Client: The target is a type II toxin-antitoxin system VapC family toxin from Betaproteobacteria: MLDTNVVSHIMQGRDAGLLARLTNLPVGQLVMSSVTLAELEYGLRRKGQPARLKNALTQVLLRMDVLPWDEKVATCYGEFCTSLEAQGINLSDFDMMIAAHALAVSAILVTRDKAFAQVPQNQYPQWKAEIW

The starting nanobody, numbered sequentially like the target, is: QVQLQESGGGLVQAGGSLRLSCAASEHTSRFYVLGWFRQAPGKEREFVAAIGSVGGRTYYADSVKGRFTISRDNAKRTQYLQMSSLKPEDTAVYYCAADRLVRLIVRPEDYDYWGQGTQVTVSS

Here is the predicted structure of the unmutated complex.
């Protein structure tokens, strides 16, 4: 699961290393949360929908699965968020929603934010994050 | 290694319909994004429509929304562009394209594989 920052960098097209990693992946292995799509749609409209970014989002959506943030994810979010807060680990609201989504669907979170390394591996052995 | 061949182009009166087909030499399975582009004389190639690999998600240029429909039949290795309510402005060479890789490409026209094109002419 790609987080919002990673997808945003892909859409900007200025990170050759990130784009090179993606060129060798099969279509259909990458997913994003509907929360990420919401952030991208909002960000695009704040910028006045420049044609280049609108086209970039179109190409992303043609190649990635957008997973619904549903009731199952909401239950996982409640448990995960309270557990991390009890340990003094604080992420932004959207970052927490996306992290809980990745956990709930057993996806690897792909991020550039080292804050996701704070998730305790002993409590969440199924939790996986990769820095790209 | 994927070869694409368009067919179904021709001359049609304004308000008419055509169905373009694009045959592939190999399976363009759900692992390919398929698209149609067009180029009118003296103009740059422009995006027309695309169909995604997952969920059958489709996108259209604003100029063709509601008039054109893209589809695919993976078993027949063929994609289709159903064109209706054709206008003289739709006159162009139409190209099918396929993109195999997750290339989160900035420009849709940078697809990996291209057909040779089919002429569509819409008379007034």
């Amino acid at each position: 699961m790609l987080d919002t920052n990673v997808v945003s960098h892909i859409m900007q097209g200025r990170d050759a290393g990130l784009l090179a990693r993606l060129t060798n992946l099969p279509v259909g292995q990458l997913v994003m949360s509907s929360v990420t799509l919401a952030e991208l749609e909002y960000g695009l409209r704040r910028k006045g929908q420049p044609a280049r970014l609108k086209n970039a989002l179109t190409q992303v959506l043609l190649r990635m699965d957008v997973l619904p943030w549903d009731e199952k994810v909401a239950t996982c979010y409640g448990e995960f968020c309270t557990s991390l807060e009890a340990q003094g680990i604080n992420l932004s609201d959207f970052d927490m929603m996306i992290a809980a989504h990745a956990l709930a669907v057993s996806a690897i979170l792909v991020t550039r934010d080292k804050a996701f390394a704070q998730v305790p591996q002993n409590q969440y052995p199924q939790w996986k994050a990769e820095i790209w | 290694q994927v070869q694409l061949q368009e067919s179904g182009g021709g001359l049609v009166q304004a308000g008419g319909s055509l169905r373009l087909s694009c045959a592939a030499s190999e399976h363009t399975s759900r692992f390919y994004v398929l698209g149609w582009f067009r180029q009118a004389p003296g103009k740059e190639r422009e995006f027309v429509a695309a169909i995604g690999s997952v969920g059958g998600r489709t996108y259209y240029a604003d100029s063709v929304k509601g008039r054109f429909t893209i589809s695919r039949d993976n078993a027949k290795r063929t994609q289709y562009l159903q064109m209706s309510s054709l206008k003289p402005e739709d006159t162009a060479v139409y190209y099918c394209a396929a993109d195999r890789l997750v290339r989160l490409i900035v420009r849709p026209e940078d697809y990996d594989y291209w057909g040779q094109g089919t002429q569509v002419t819409v008379s007034s």

Consultant: Every structure and outcome here is a model's prediction, untested by experiment.

Client: Would Y111F strengthen the binder's grip?

Consultant: No, it weakens the predicted grip. Binder Tyr111, in CDR3, only grazes target Gln59, Leu62 and Arg63, yet removing its hydroxyl leaves no reliable binding pose. Such marginal contacts don't explain the loss.

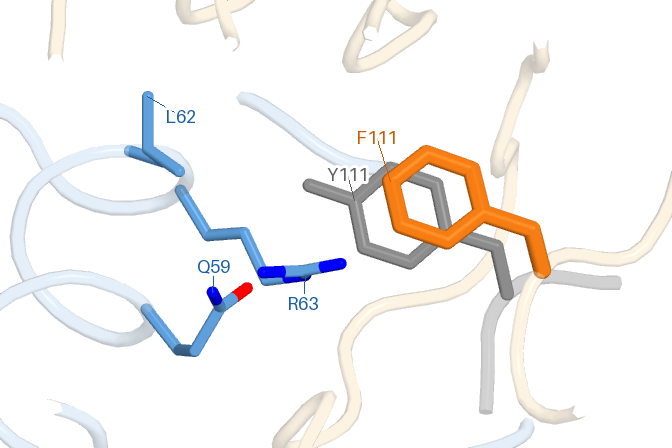
Y111F beside target Gln59, Leu62 and Arg63, with the old side chain gray, the new one orange and target residues blue. Throughout, dashed lines are the polar contacts of just the one model drawn; the description keeps to bonds found in a majority of the models.

Client: Give a verdict on G52V/I105P: tighter, looser or the same?

Consultant: Looser, as modelled. Binder Gly52 in CDR2 brushes target Leu62, and Ile105 in CDR3 brushes target Gln59 and Arg63. The variant cannot be placed confidently. Valine may crowd the interface or proline may distort the loop, but their effects aren't separated.

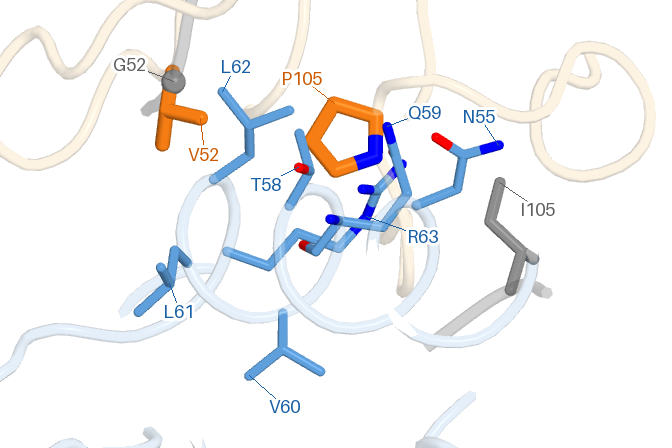
G52V/I105P laid onto the earlier pose, near target Gln59, Leu62 and Arg63.

Client: Does S53R reduce the binder's hold?

Consultant: Yes, the predicted hold is reduced. Ser53 in CDR2 lightly touches target Val27 and Leu62, and with arginine the pose becomes uncertain. A long, positive side chain may suit neither these hydrophobic neighbors nor nearby target Arg63.

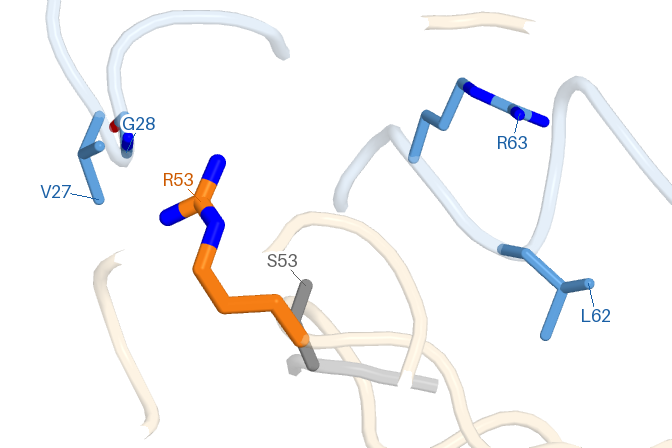
S53R near target Val27, Leu62 and Arg63.

Client: Can G52M be regarded as beneficial?

Consultant: No, it is predicted to be detrimental, and no dependable pose emerges. Glycine has no side chain, so methionine may demand more room than CDR2 has beside target Leu62.

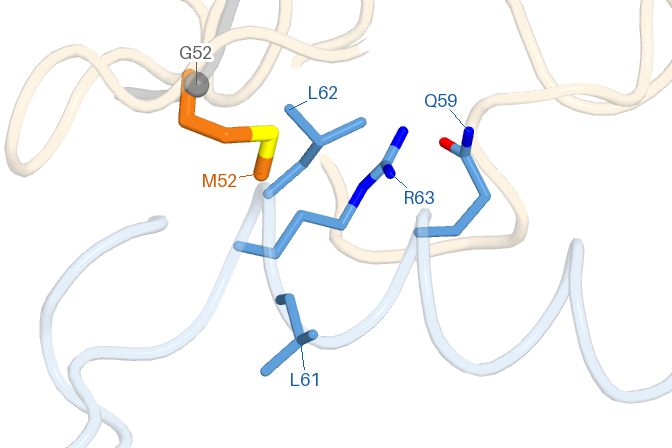
G52M laid onto the earlier pose, near target Leu61, Leu62 and Arg63.

Client: How does D99N compare with the working design in affinity?

Consultant: It is expected to fall short. Asp99 in CDR3 forms a salt bridge with target Arg63. Asparagine is similar in size but neutral, and it gives no convincing pose, suggesting that the charge matters.

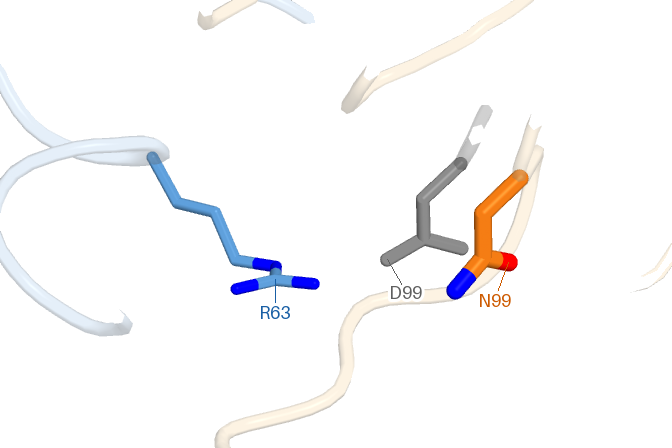
D99N beside target Arg63.

Client: Would V102W strengthen the grip?

Consultant: Yes, it strengthens predicted binding and enters the working design. Val102 in CDR3 rests on target Val27, whereas tryptophan reaches target Ile10, Leu22, Leu30, Val60, Arg63 and Met64. Its broad ring probably fills this largely hydrophobic patch well.

Binder Leu104, which covers much of that patch in the starting design, now lies against target Ile10 and Met11. Binder Val54 also gains contact with target Met64, while binder Tyr59 loses target Leu61.

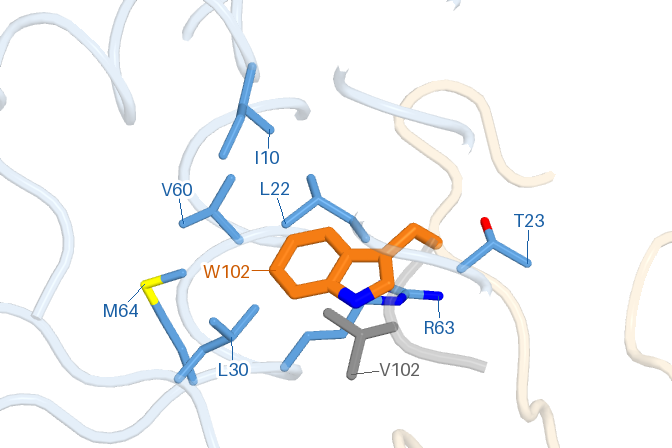
V102W among target Ile10, Leu22, Leu30, Val60, Arg63 and Met64.

Client: Is binding tighter, looser or the same with L104A?

Consultant: Looser, by prediction. Binder Leu104 packs against target Ile10 and Met11 and makes a backbone hydrogen bond with target Asn55, while alanine merely skims target Gln59. Binder Val54 and Tyr59 also lose contacts, and gains at binder Tyr32 and Ile105 apparently don't compensate. Alanine seems too short, so leucine stays.

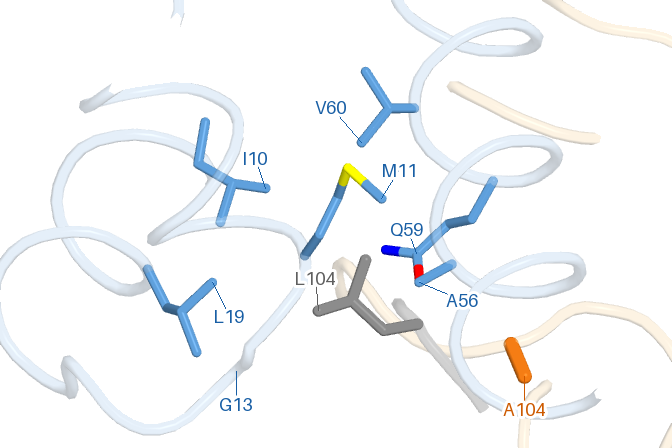
L104A near target Ile10, Met11 and Gln59.

Client: Does G52D/R103Y reduce the hold?

Consultant: Yes, the computed hold is greatly reduced, with no trustworthy pose. Binder Gly52 only grazes target Leu62, as Arg103 in CDR3 now does target Gln59 and Arg63. A charge beside that leucine could be costly, though the tyrosine may contribute too.

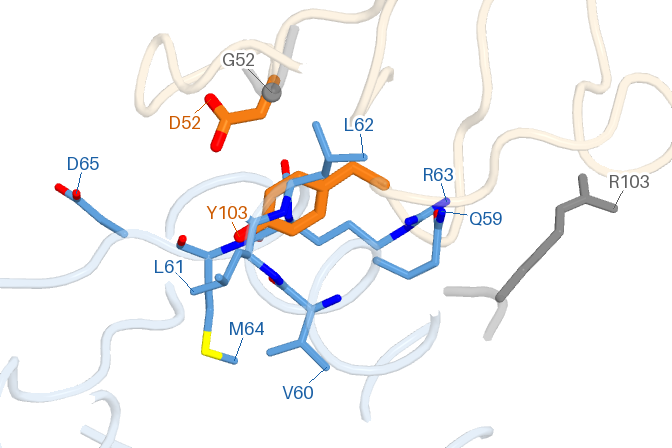
G52D/R103Y laid onto the earlier pose, near target Gln59, Leu62 and Arg63.

Client: Is V33E beneficial for engaging the target?

Consultant: No, it is predicted to be severely detrimental. Val33 in CDR1 nestles against target Leu62 and Arg63. Glutamate could in principle pair with arginine, but the pose becomes unreliable, perhaps because it buries a charge where nonpolar packing is needed.

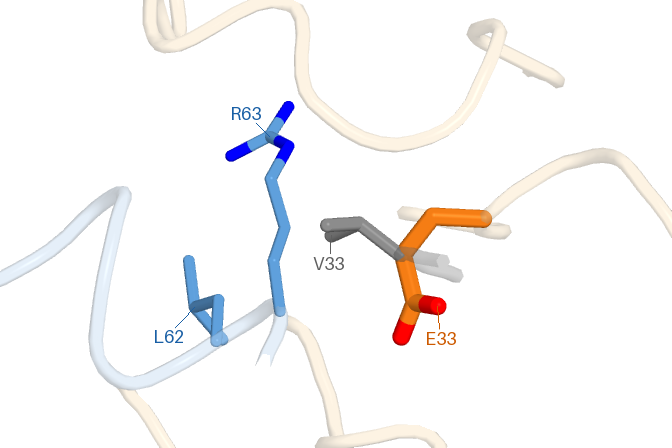
V33E laid onto the earlier pose, beside target Leu62 and Arg63.

Client: How does G52I compare with the working design?

Consultant: Its predicted affinity falls far short, and its placement is uncertain. Every design replacing binder Gly52 so far fares worse, with methionine and isoleucine each doing so alone. The space beside target Leu62 may be tight, or the loop may need glycine's backbone flexibility.

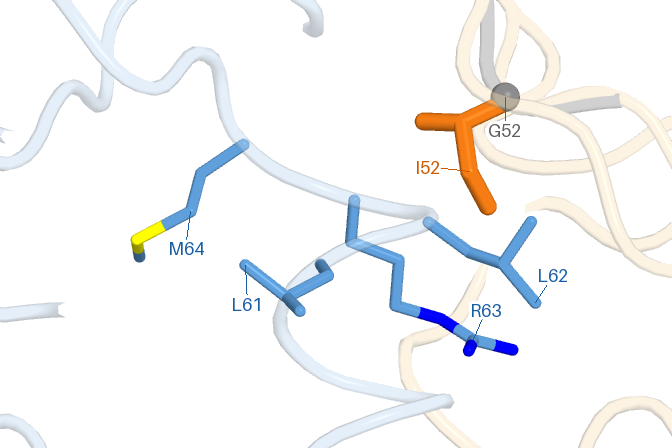
G52I laid onto the earlier pose, near target Leu61, Leu62 and Arg63.

Client: Would Y32W/R103N strengthen the grip?

Consultant: No, predicted binding stays roughly where it is, and neither replacement is kept. Tyr32 in CDR1 hydrogen-bonds to the backbone of target Leu25 and lies against target Val27 and Arg63. Tryptophan trades that bond for added packing with target Leu25, Pro26 and Leu30.

Binder Asn103, Ser53 and Trp102 gain backbone hydrogen bonds with target Arg63, Leu62 and Thr23, respectively. More contacts need not mean a better design.

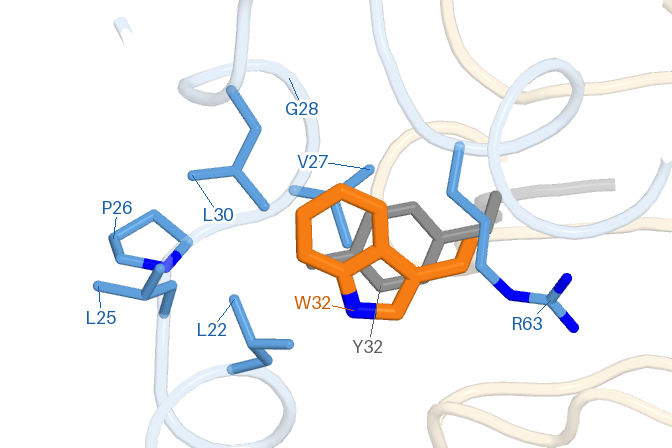
Y32W near target Leu25, Pro26, Val27, Leu30 and Arg63.

Client: What is the verdict on S29D/R103W?

Consultant: Much looser, as modelled, with no credible pose. Ser29 in CDR1 scarcely meets target Val27, and binder Arg103 scarcely meets target Gln59 and Arg63. These contacts explain neither the large drop nor which replacement causes it.

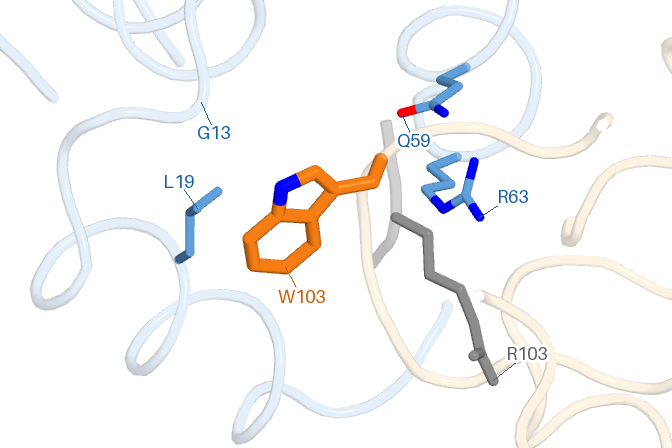
R103W near target Gly13, Leu19, Gln59 and Arg63.

Client: Does R57H/L104I reduce the hold?

Consultant: No, the predicted hold becomes firmer, and both replacements join the working design. His57 in CDR2 preserves arginine's packing against target Leu61. Binder Ile104 keeps target Ile10 and Met11 and adds Gly13 and Ala56, while losing the hydrogen bond with target Asn55.

Elsewhere, binder Tyr59 regains target Leu61, and binder Tyr32 and Trp102 gain hydrogen bonds with target Leu22 and Thr23, respectively. Isoleucine's branching may fit this helical surface better, but neither replacement can be credited alone.

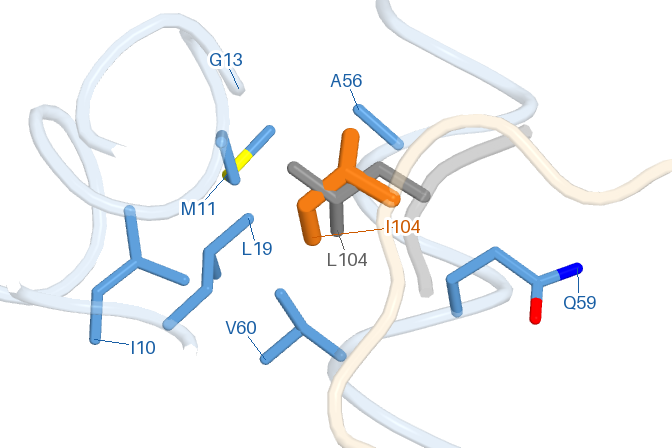
L104I among target Ile10, Met11, Gly13 and Ala56.

Client: Can Y32F/Y59Q be regarded as beneficial?

Consultant: Yes, the pair is predicted to be beneficial and is carried forward. Binder Phe32 loses tyrosine's hydrogen bond to the target Leu22 backbone, but packs against target Thr23 as well as Val27 and Arg63.

In CDR2, binder Gln59 keeps target Thr58, gives up target Leu61 and Leu62, and hydrogen-bonds to the target's own Gln59. Binder Val54 shifts from target Met64 and Asp65 toward Val27. The ring packing, the new polar pairing or both could account for the gain.

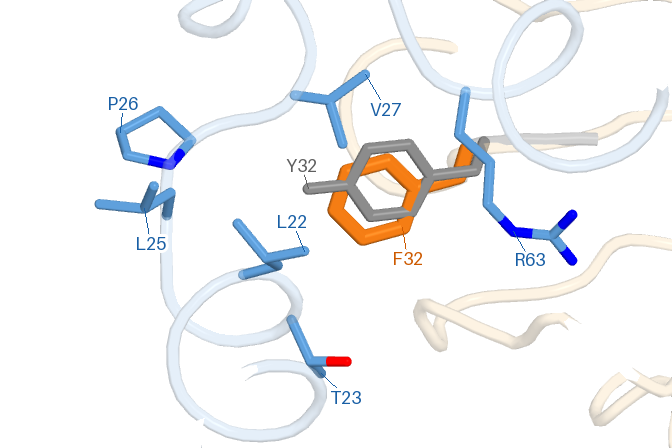
Y32F near target Leu22, Thr23, Val27 and Arg63.

Client: How does V54I/R103D compare with the working design?

Consultant: It falls far short in computed affinity. Val54 in CDR2 sits against target Val27 and Gly28, and binder Arg103 now makes a backbone hydrogen bond with target Arg63, despite their like charges. Aspartate might seem a remedy for that repulsion, yet no reliable pose remains. It may disturb CDR3, or isoleucine may crowd CDR2.

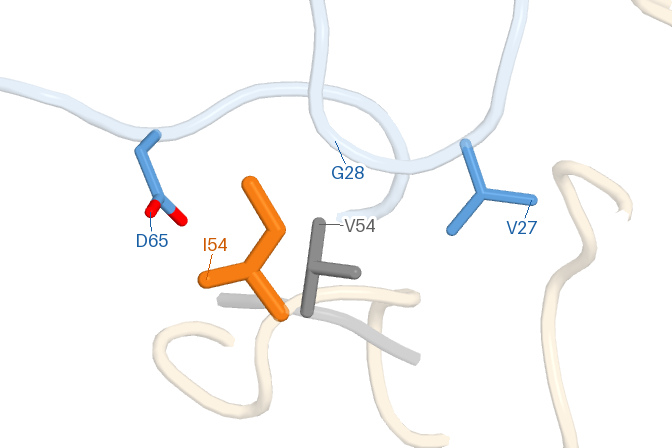
V54I near target Val27, Gly28 and Asp65.

Client: Would W102Y strengthen the grip?

Consultant: No, it weakens the modelled grip, so tryptophan stays. Of binder Trp102's partners, tyrosine retains only target Leu22, and binder Phe32 also loses its packing against target Thr23, Val27 and Arg63. The smaller, hydroxyl-bearing ring probably anchors the binder less well in this hydrophobic patch.

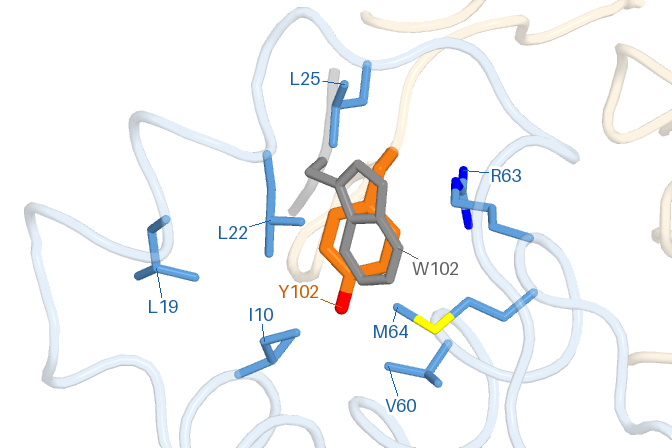
W102Y among target Ile10, Leu22, Val60, Arg63 and Met64.

Client: Which design is best overall?

Consultant: The one carrying Y32F/R57H/Y59Q/V102W/L104I. It is predicted to bind far better than the start, with moderate confidence in its interface. Its sequence is: QVQLQESGGGLVQAGGSLRLSCAASEHTSRFFVLGWFRQAPGKEREFVAAIGSVGGHTQYADSVKGRFTISRDNAKRTQYLQMSSLKPEDTAVYYCAADRLWRIIVRPEDYDYWGQGTQVTVSS

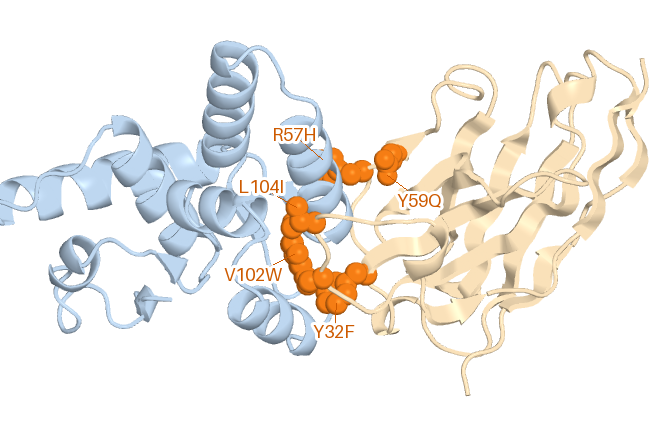
The final complex, with the target pale blue, the binder pale orange and the changed side chains as orange spheres.

Client: What does this target want from a binder?

Consultant: The predictions favor hydrophobic anchoring by CDR3: tryptophan at binder position 102, in the patch around target Ile10, Leu22, Val60 and Met64, and a branched aliphatic side chain at 104, against target Ile10 and Met11. Around target Leu62 and Arg63, they favor keeping the binder's negative Asp99, nonpolar Val33 and tiny Gly52. Binder Phe32 adds aromatic packing, while His57 and Gln59 combine packing with hydrogen bonds, though these and Ile104 are supported only as paired replacements.

In the binder, the predictions argue against shrinking 102 or 104, enlarging 52, neutralizing 99, putting glutamate at 33 or arginine at 53, and removing Tyr111's hydroxyl. No design replacing Arg103 improves, but each carries a second replacement, so that position's own preference remains unresolved.